The target is a CXXX repeat peptide modification system protein from Bacillota.

Target sequence: MNVKKIGKVNIGEKRAMEKIYNKRAALDELIFTICKESSPELYKKVSDDLNNAINEYNNWWKNISEKYNWIIGKDEYLILDFNTCDVIVEKLNSCENKI

Starting nanobody, numbered sequentially along the chain: QVKLEESGGGSVQAGGSLRLSCAASGHISSIGTMGWFRQVPGKEREGVARIRTISGSTWYADSVRDRFTISQDNAKNTVYLQMNSLKLEDTAIYYCTLKLFVYGYGIDELDVWGQGTQVTVSS

The predicted pose of the binder on its target:
């Protein structure tokens, strides 16, 4: 088991990210179902909403990392475990990417 | 590292059933999108089914709708694909997939694939 916990968020912080994460995921799925040529106004609306959701996502991580003084290495990334509220740090391993 | 472990593939006669399992291990996100793709050698991969794990929202390809059901185990970070009324054309390598959003330098998502499991449907 090579999991490294860097810390934990409280339930309110987890619930806030849960909402942001679900919104981003839904918009990410939706945008690929829209034909830009036949529905340009809808495509733009969804694209703008997706960009806003990505900004909310990044701001949450930035604020949380600042609050708890977490430092991320250049080849590392963070994942939130929504079941335990743990924040996990992992190393990027290009040899295990299959796509 | 997030890793996917598939099980449940095998051979079955047409009209039969199989249940595929995919467990995410190492560490777990309960709100990723998990699902299945399949590939017949020499052809493009096609999506089969997906589930957004926190909301339970599902999607199915038209070719499997009403025959396949994707579900998740509460607490285990595992998804299942129940495949009923199997047809010869369902023969393929089935890949479990997981899409996660992450936070790091130059990376904001992961797209993780399992090793694949063979499903063979015979007449």

All structures, and whether each change helps or harms binding, come from computation and have not been checked by experiment.

Round 1 makes the substitution D108S in the binder's CDR3, where Asp108 forms a salt bridge with the target's Arg24. The change is predicted to be neutral, so the starting design remains the template, the best design so far. Ser108 hydrogen bonds to Arg24 and rests against the target's Tyr57, which may compensate for the lost charge pair.

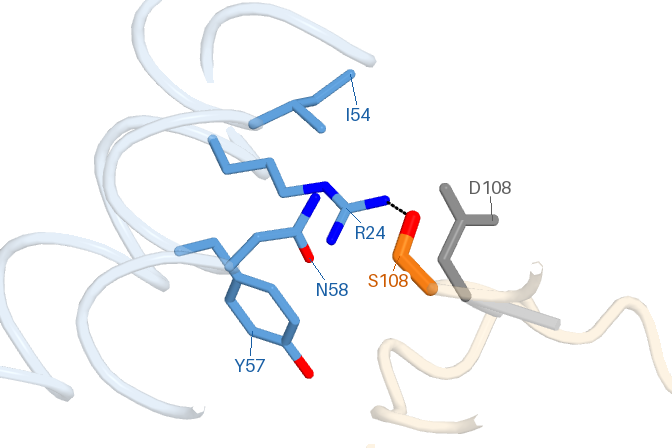
D108S near the target's Arg24, Tyr57 and Asn58, with the old side chain in gray, the new one in orange and target residues in blue. In every panel, a dashed line is a polar contact in that particular model; only those that persist from model to model count as bonds in the text.

Round 2 tries F101I, also in CDR3. Phe101 lies against the target's helical residues Tyr21, Arg24, Ala25, Asp28 and Tyr57, with backbone hydrogen bonds to both tyrosines. This is computed to be strongly unfavorable. The variant cannot be placed reliably on the target, so its contacts are unknown, but a branched aliphatic side chain is probably a poor replacement for a broad, flat ring.

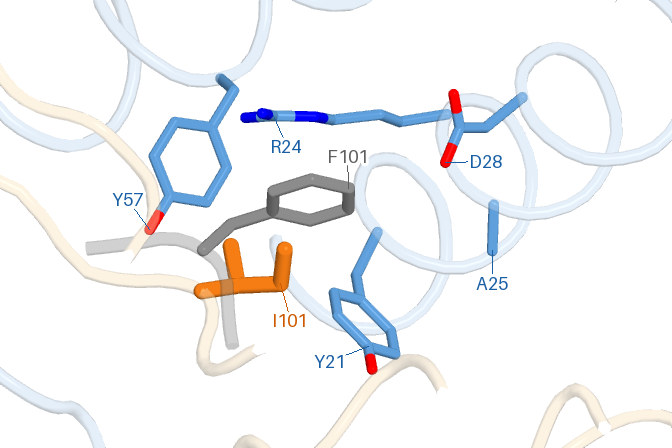
F101I with the target's Tyr21, Arg24, Ala25, Asp28 and Tyr57.

In round 3, I31S alters a CDR1 residue that leans on the target's Tyr21. The modelled interaction gets stronger, and this variant becomes the template. Ser31 hydrogen bonds to the backbone of the target's Leu80 and sits against Phe82, while the binder's Ile54 now contacts Tyr21. A small hydroxyl side chain seems to suit this spot because it can reach an exposed backbone group.

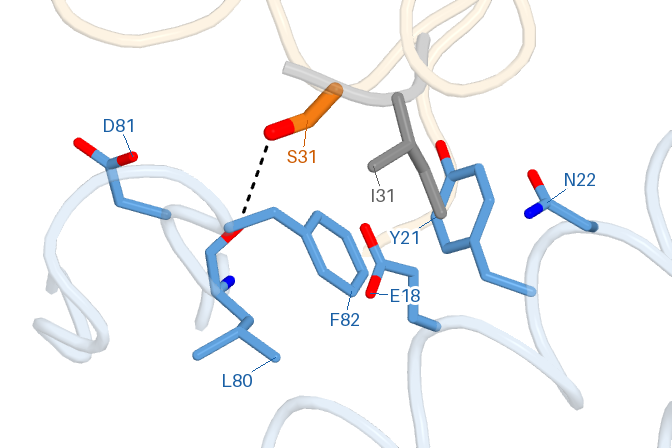
I31S among the target's Tyr21, Leu80 and Phe82.

Round 4 combines I54H in CDR2 with Y103W in CDR3. Ile54 touches the target's Glu18, Tyr21 and Phe82. Tyr103 touches Asn58, Trp61 and Leu78, and pairs its backbone with that of Leu78. Together they leave predicted binding about the same, and neither is kept. His54 trades packing for a hydrogen bond to Glu18, while Trp103 keeps the tyrosine's contacts and also reaches Lys62. Each could be neutral, or their effects could cancel.

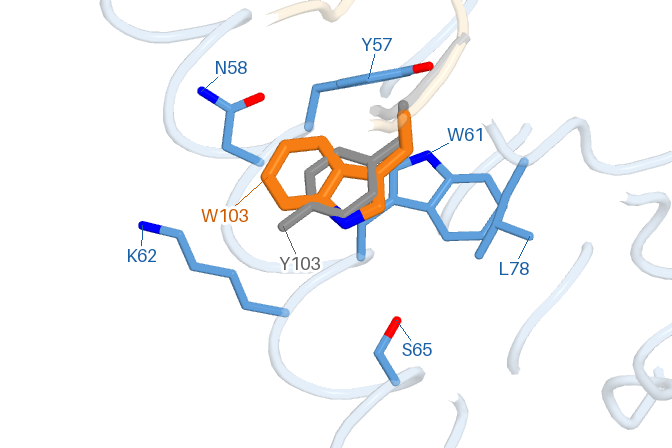
Y103W beside the target's Asn58, Trp61, Lys62 and Leu78.

Round 5 pairs I54L with Y105A. The binder's Ile54 again starts against Glu18, Tyr21 and Phe82, and Tyr105 in CDR3 rests on the target's Gly73 and Lys74. The pair is predicted to be beneficial, and both join Ser31 in the template. Leu54 keeps its neighbors and adds the target's Asn22. Ala105 settles against Asp75, Tyr77 and Leu92 and forms a backbone hydrogen bond with Glu76, suggesting that a smaller residue lets the loop approach the target's strand. The gain comes despite the loss of the binder's Asp108 salt bridge to Arg24, and it cannot be assigned to either substitution alone.

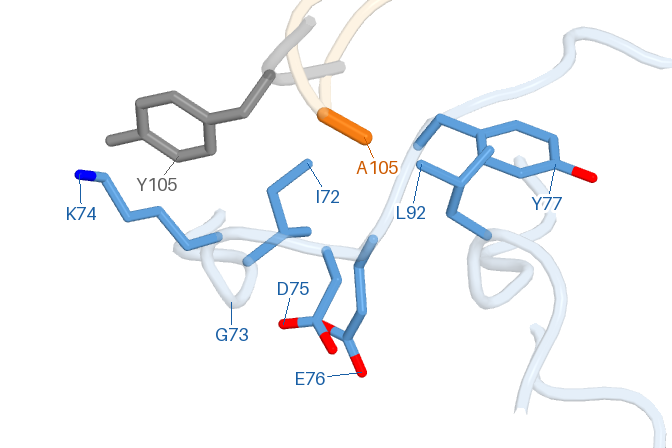
Y105A along the target's Gly73 to Tyr77, with Leu92.

Round 6 tests L110I at a CDR3 position touching the target's Tyr77. The modelled interaction hardly changes, and the template stands. Ile110 touches the same ring, although the binder's Ala105 loses contact with it. Either hydrophobic isomer appears adequate here.

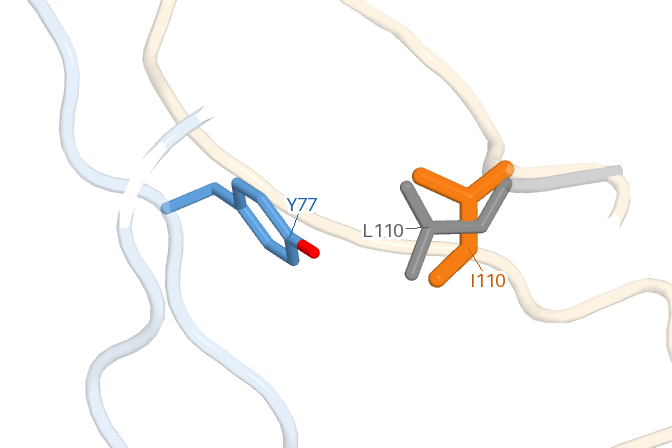
L110I next to the target's Tyr77.

Round 7 introduces V102S in CDR3. Val102 sits against the target's Tyr77, and its backbone hydrogen bonds to Tyr57. The modelled interaction gets much weaker. Ser102 retains both contacts, but the binder's Ala105 and Ile107 come away from Tyr77, and Phe101 from Asp28. Valine's branched, nonpolar side chain may support the loop's shape in a way that serine cannot.

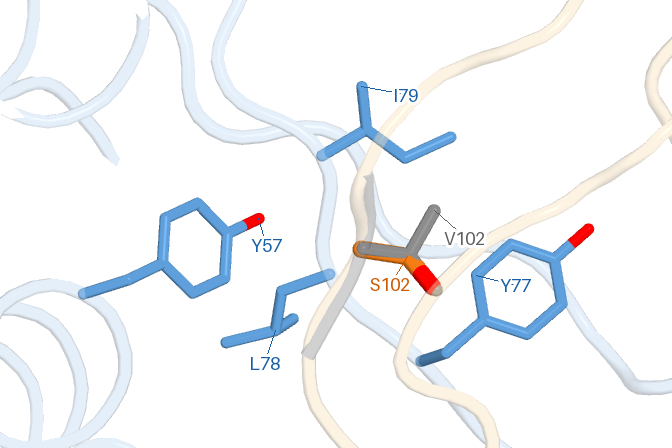
V102S with the target's Tyr57, Tyr77, Leu78 and Ile79.

In round 8, R52N in CDR2 accompanies L110I. Arg52 touches the target's Ala25 and forms a salt bridge with Glu29, while Leu110 rests on Tyr77. The combination is predicted to be neutral and is not adopted. Asn52 hydrogen bonds to the target's Asn22, and Ile110 stays on Tyr77. Since L110I alone made little difference, the new hydrogen bond may be a fair exchange for the salt bridge.

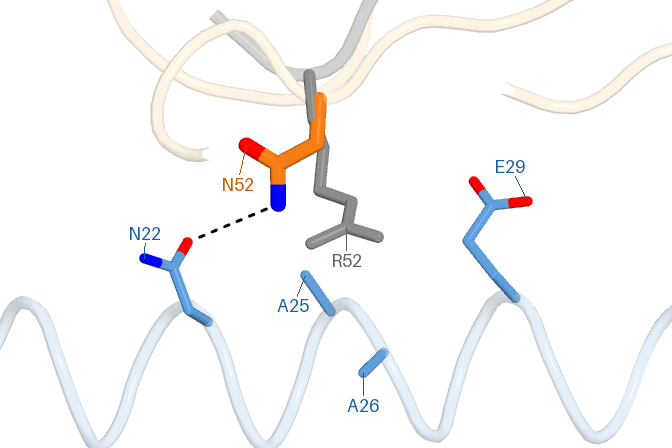
R52N near the target's Asn22, Ala25 and Glu29.

Round 9 makes E109S in CDR3, where Glu109 lies close to the like charge of the target's Asp28. Computed binding stays roughly level, so glutamate remains. Ser109 only grazes Arg24, and the backbone hydrogen bonds from the binder's Phe101 to Tyr21 and Val102 to Tyr57 disappear. Either the repulsion is mild or these losses offset its removal.

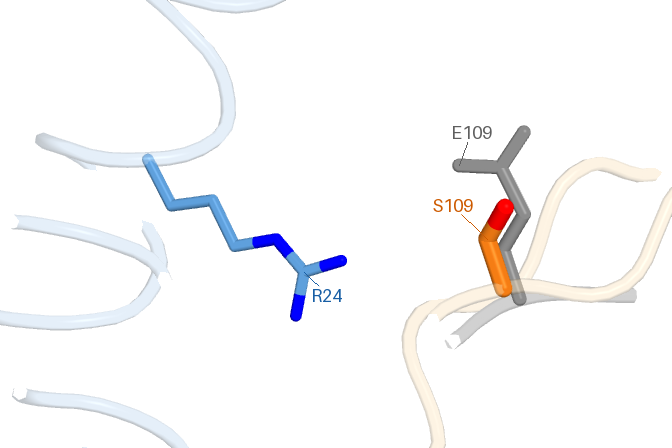
E109S beside the target's Arg24.

Round 10 tries E109S together with T33I in CDR1. Thr33 only brushes the target's Glu29, and Glu109 sits near Asp28. This too is predicted to be neutral, leaving the template unchanged. Ile33 makes glancing contact with Tyr21 and Ala25, and Ser109 with Arg24. Both positions seem too peripheral for these changes to matter.

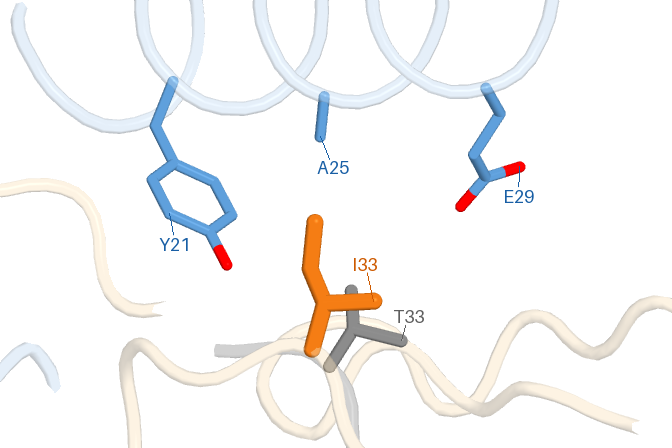
T33I with the target's Tyr21, Ala25 and Glu29.

Round 11 applies L54K to the binder leucine lying against the target's Glu18, Tyr21, Asn22 and Phe82. It is computed to be unfavorable. Lys54 forms a salt bridge with Glu18 but gives up the packing, and several CDR3 contacts also lapse. An exposed charge pair competes with water, and here it probably repays too little of what is lost.

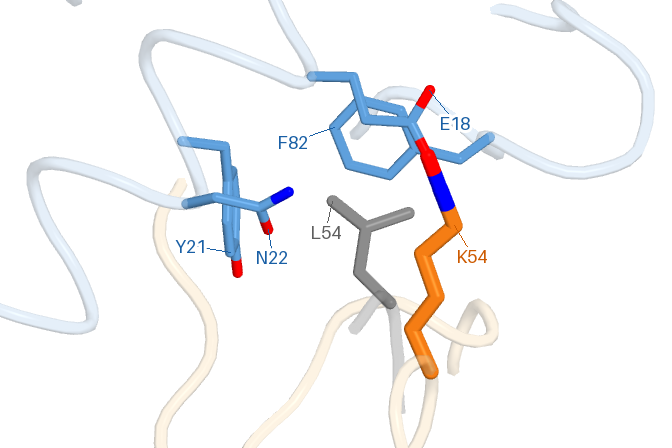
L54K among the target's Glu18, Tyr21, Asn22 and Phe82.

Round 12 makes two CDR3 substitutions, K99R and A105H. Lys99 forms a salt bridge with the target's Asp28, while Ala105 nestles against Asp75, Tyr77 and Leu92 and bonds to the Glu76 backbone. The modelled interaction gets weaker. Arg99 preserves the salt bridge, but His105 shifts to Ile72 and Lys74, hydrogen bonding to the Ile72 backbone instead. This resembles the placement of the earlier tyrosine and suggests that bulk keeps the loop off the strand, though arginine may share the blame.

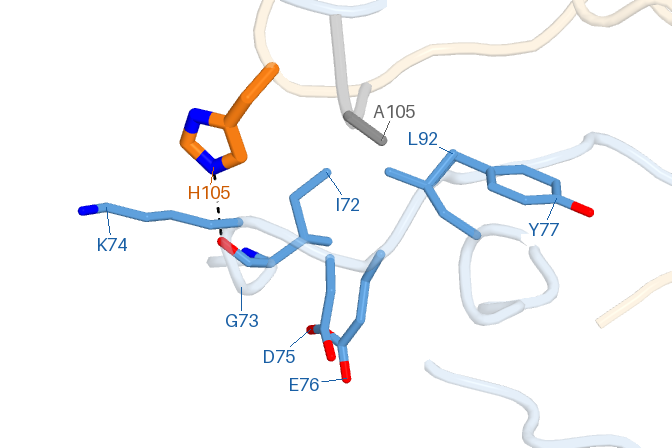
A105H along the target's Ile72 to Tyr77, with Leu92.

Round 13 revisits the binder's Arg52, with its Ala25 contact and Glu29 salt bridge, through R52T. The substitution is predicted to be deleterious. Thr52 still hydrogen bonds to Glu29, but without a charge or the Ala25 contact, and the binder's Leu54 leaves Glu18. Because asparagine was tolerated in round 8, the missing charge is an incomplete explanation, and the contacts do not settle the difference.

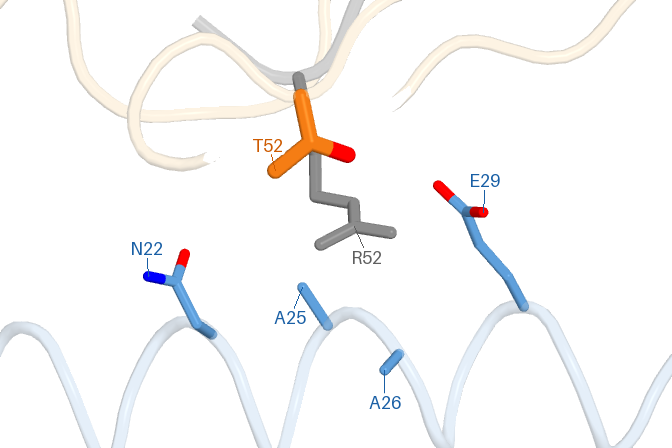
R52T near the target's Asn22, Ala25 and Glu29.

Round 14 tests F101Q at the binder ring bordered by the target's Tyr21, Arg24, Ala25, Asp28 and Tyr57. The modelled interaction weakens. Gln101 still touches Tyr21, Arg24 and Tyr57, but loses the other contacts and both backbone hydrogen bonds, and the binder's Lys99 no longer pairs with Asp28. Like isoleucine, glutamine presumably cannot fill the space as the ring does.

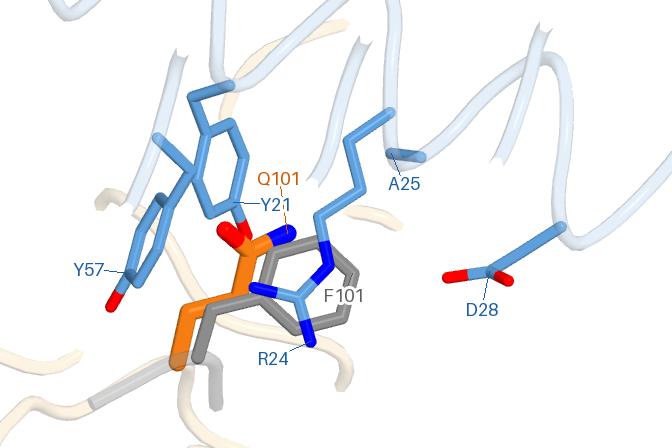
F101Q with the target's Tyr21, Arg24, Ala25, Asp28 and Tyr57.

In round 15, G104R replaces a CDR3 glycine that lightly touches the target's Glu76 and Tyr77. This is computed to be highly unfavorable. Arg104 hydrogen bonds to the Lys74 backbone and lies against Tyr77 and Leu92, yet the binder's Ile28 loses Ile79, and Leu54 loses Glu18 and Asn22. Glycine may permit a close fit or a backbone turn that a long side chain disturbs.

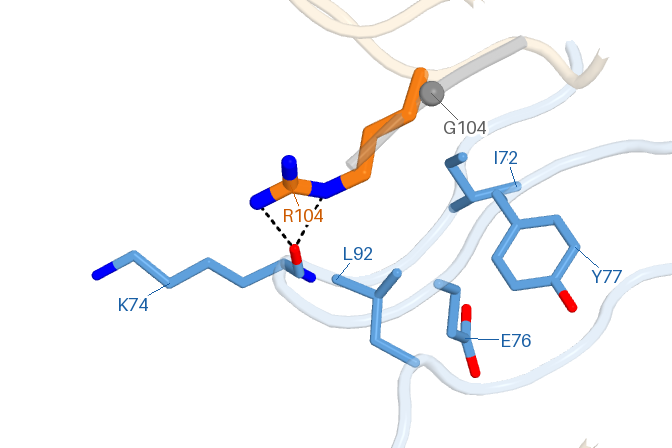
G104R near the target's Lys74, Glu76, Tyr77 and Leu92.

Round 16 combines F101P and D108E. Phe101 holds its place among the target's Tyr21, Arg24, Ala25, Asp28 and Tyr57, whereas Asp108 now only skims Arg24. The pair is predicted to be severely deleterious. Pro101 touches just the tyrosines, without the backbone hydrogen bonds, and the binder's Lys99 loses its salt bridge. Glu108 merely brushes the target's Arg24, Ile54 and Asn58. Proline, which lacks both an aromatic ring and a backbone NH, is the likelier cause, although the two changes were not separated.

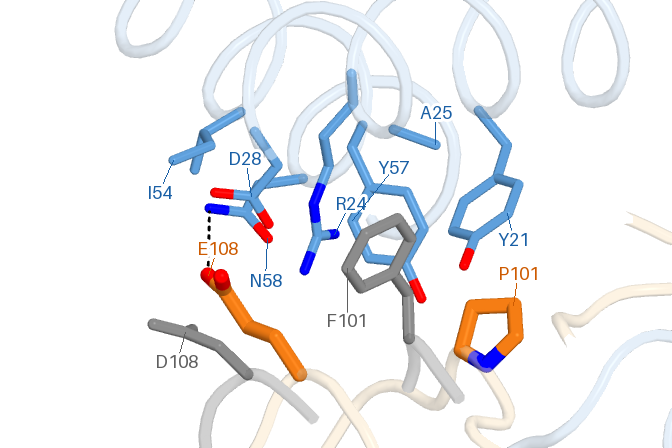
F101P and D108E with the target's Tyr21, Arg24, Asp28, Tyr57 and Asn58.

The best design overall is the round 5 template, carrying I31S, I54L and Y105A. Its predicted binding is much better than that of the start, with moderate confidence in the modelled interface.

Final sequence: QVKLEESGGGSVQAGGSLRLSCAASGHISSSGTMGWFRQVPGKEREGVARIRTLSGSTWYADSVRDRFTISQDNAKNTVYLQMNSLKLEDTAIYYCTLKLFVYGAGIDELDVWGQGTQVTVSS

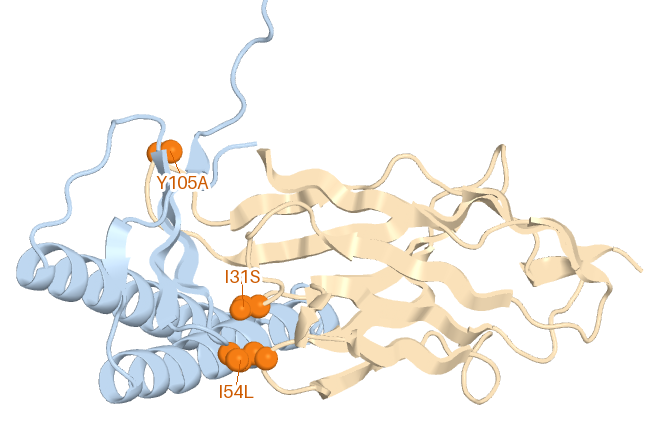
The final complex, with the target in pale blue, the binder in pale orange and the side chains that differ from the start as orange spheres.

For this target, the predictions favor a CDR3 that bridges the helical surface and the neighboring strand. Binder position 101 prefers phenylalanine against the target's Tyr21 and Tyr57, and position 102 prefers nonpolar valine beside Tyr77. An aromatic residue at 103 lies on Trp61, while glycine at 104 and alanine at 105 appear to let the loop hug the strand. Hydrophobic residues at 107 and 110 cover Tyr77, and Lys99 pairs with the target's Asp28.

Outside CDR3, the predictions favor serine at 31 and leucine at 54, near the target's Tyr21 and Phe82, with arginine a sound choice at 52 opposite Glu29. Positions 33, 108 and 109 show some tolerance. They argue against losing the ring at 101, serine at 102, bulk at 104 and probably 105, threonine at 52, and trading the packing at 54 for a lysine salt bridge.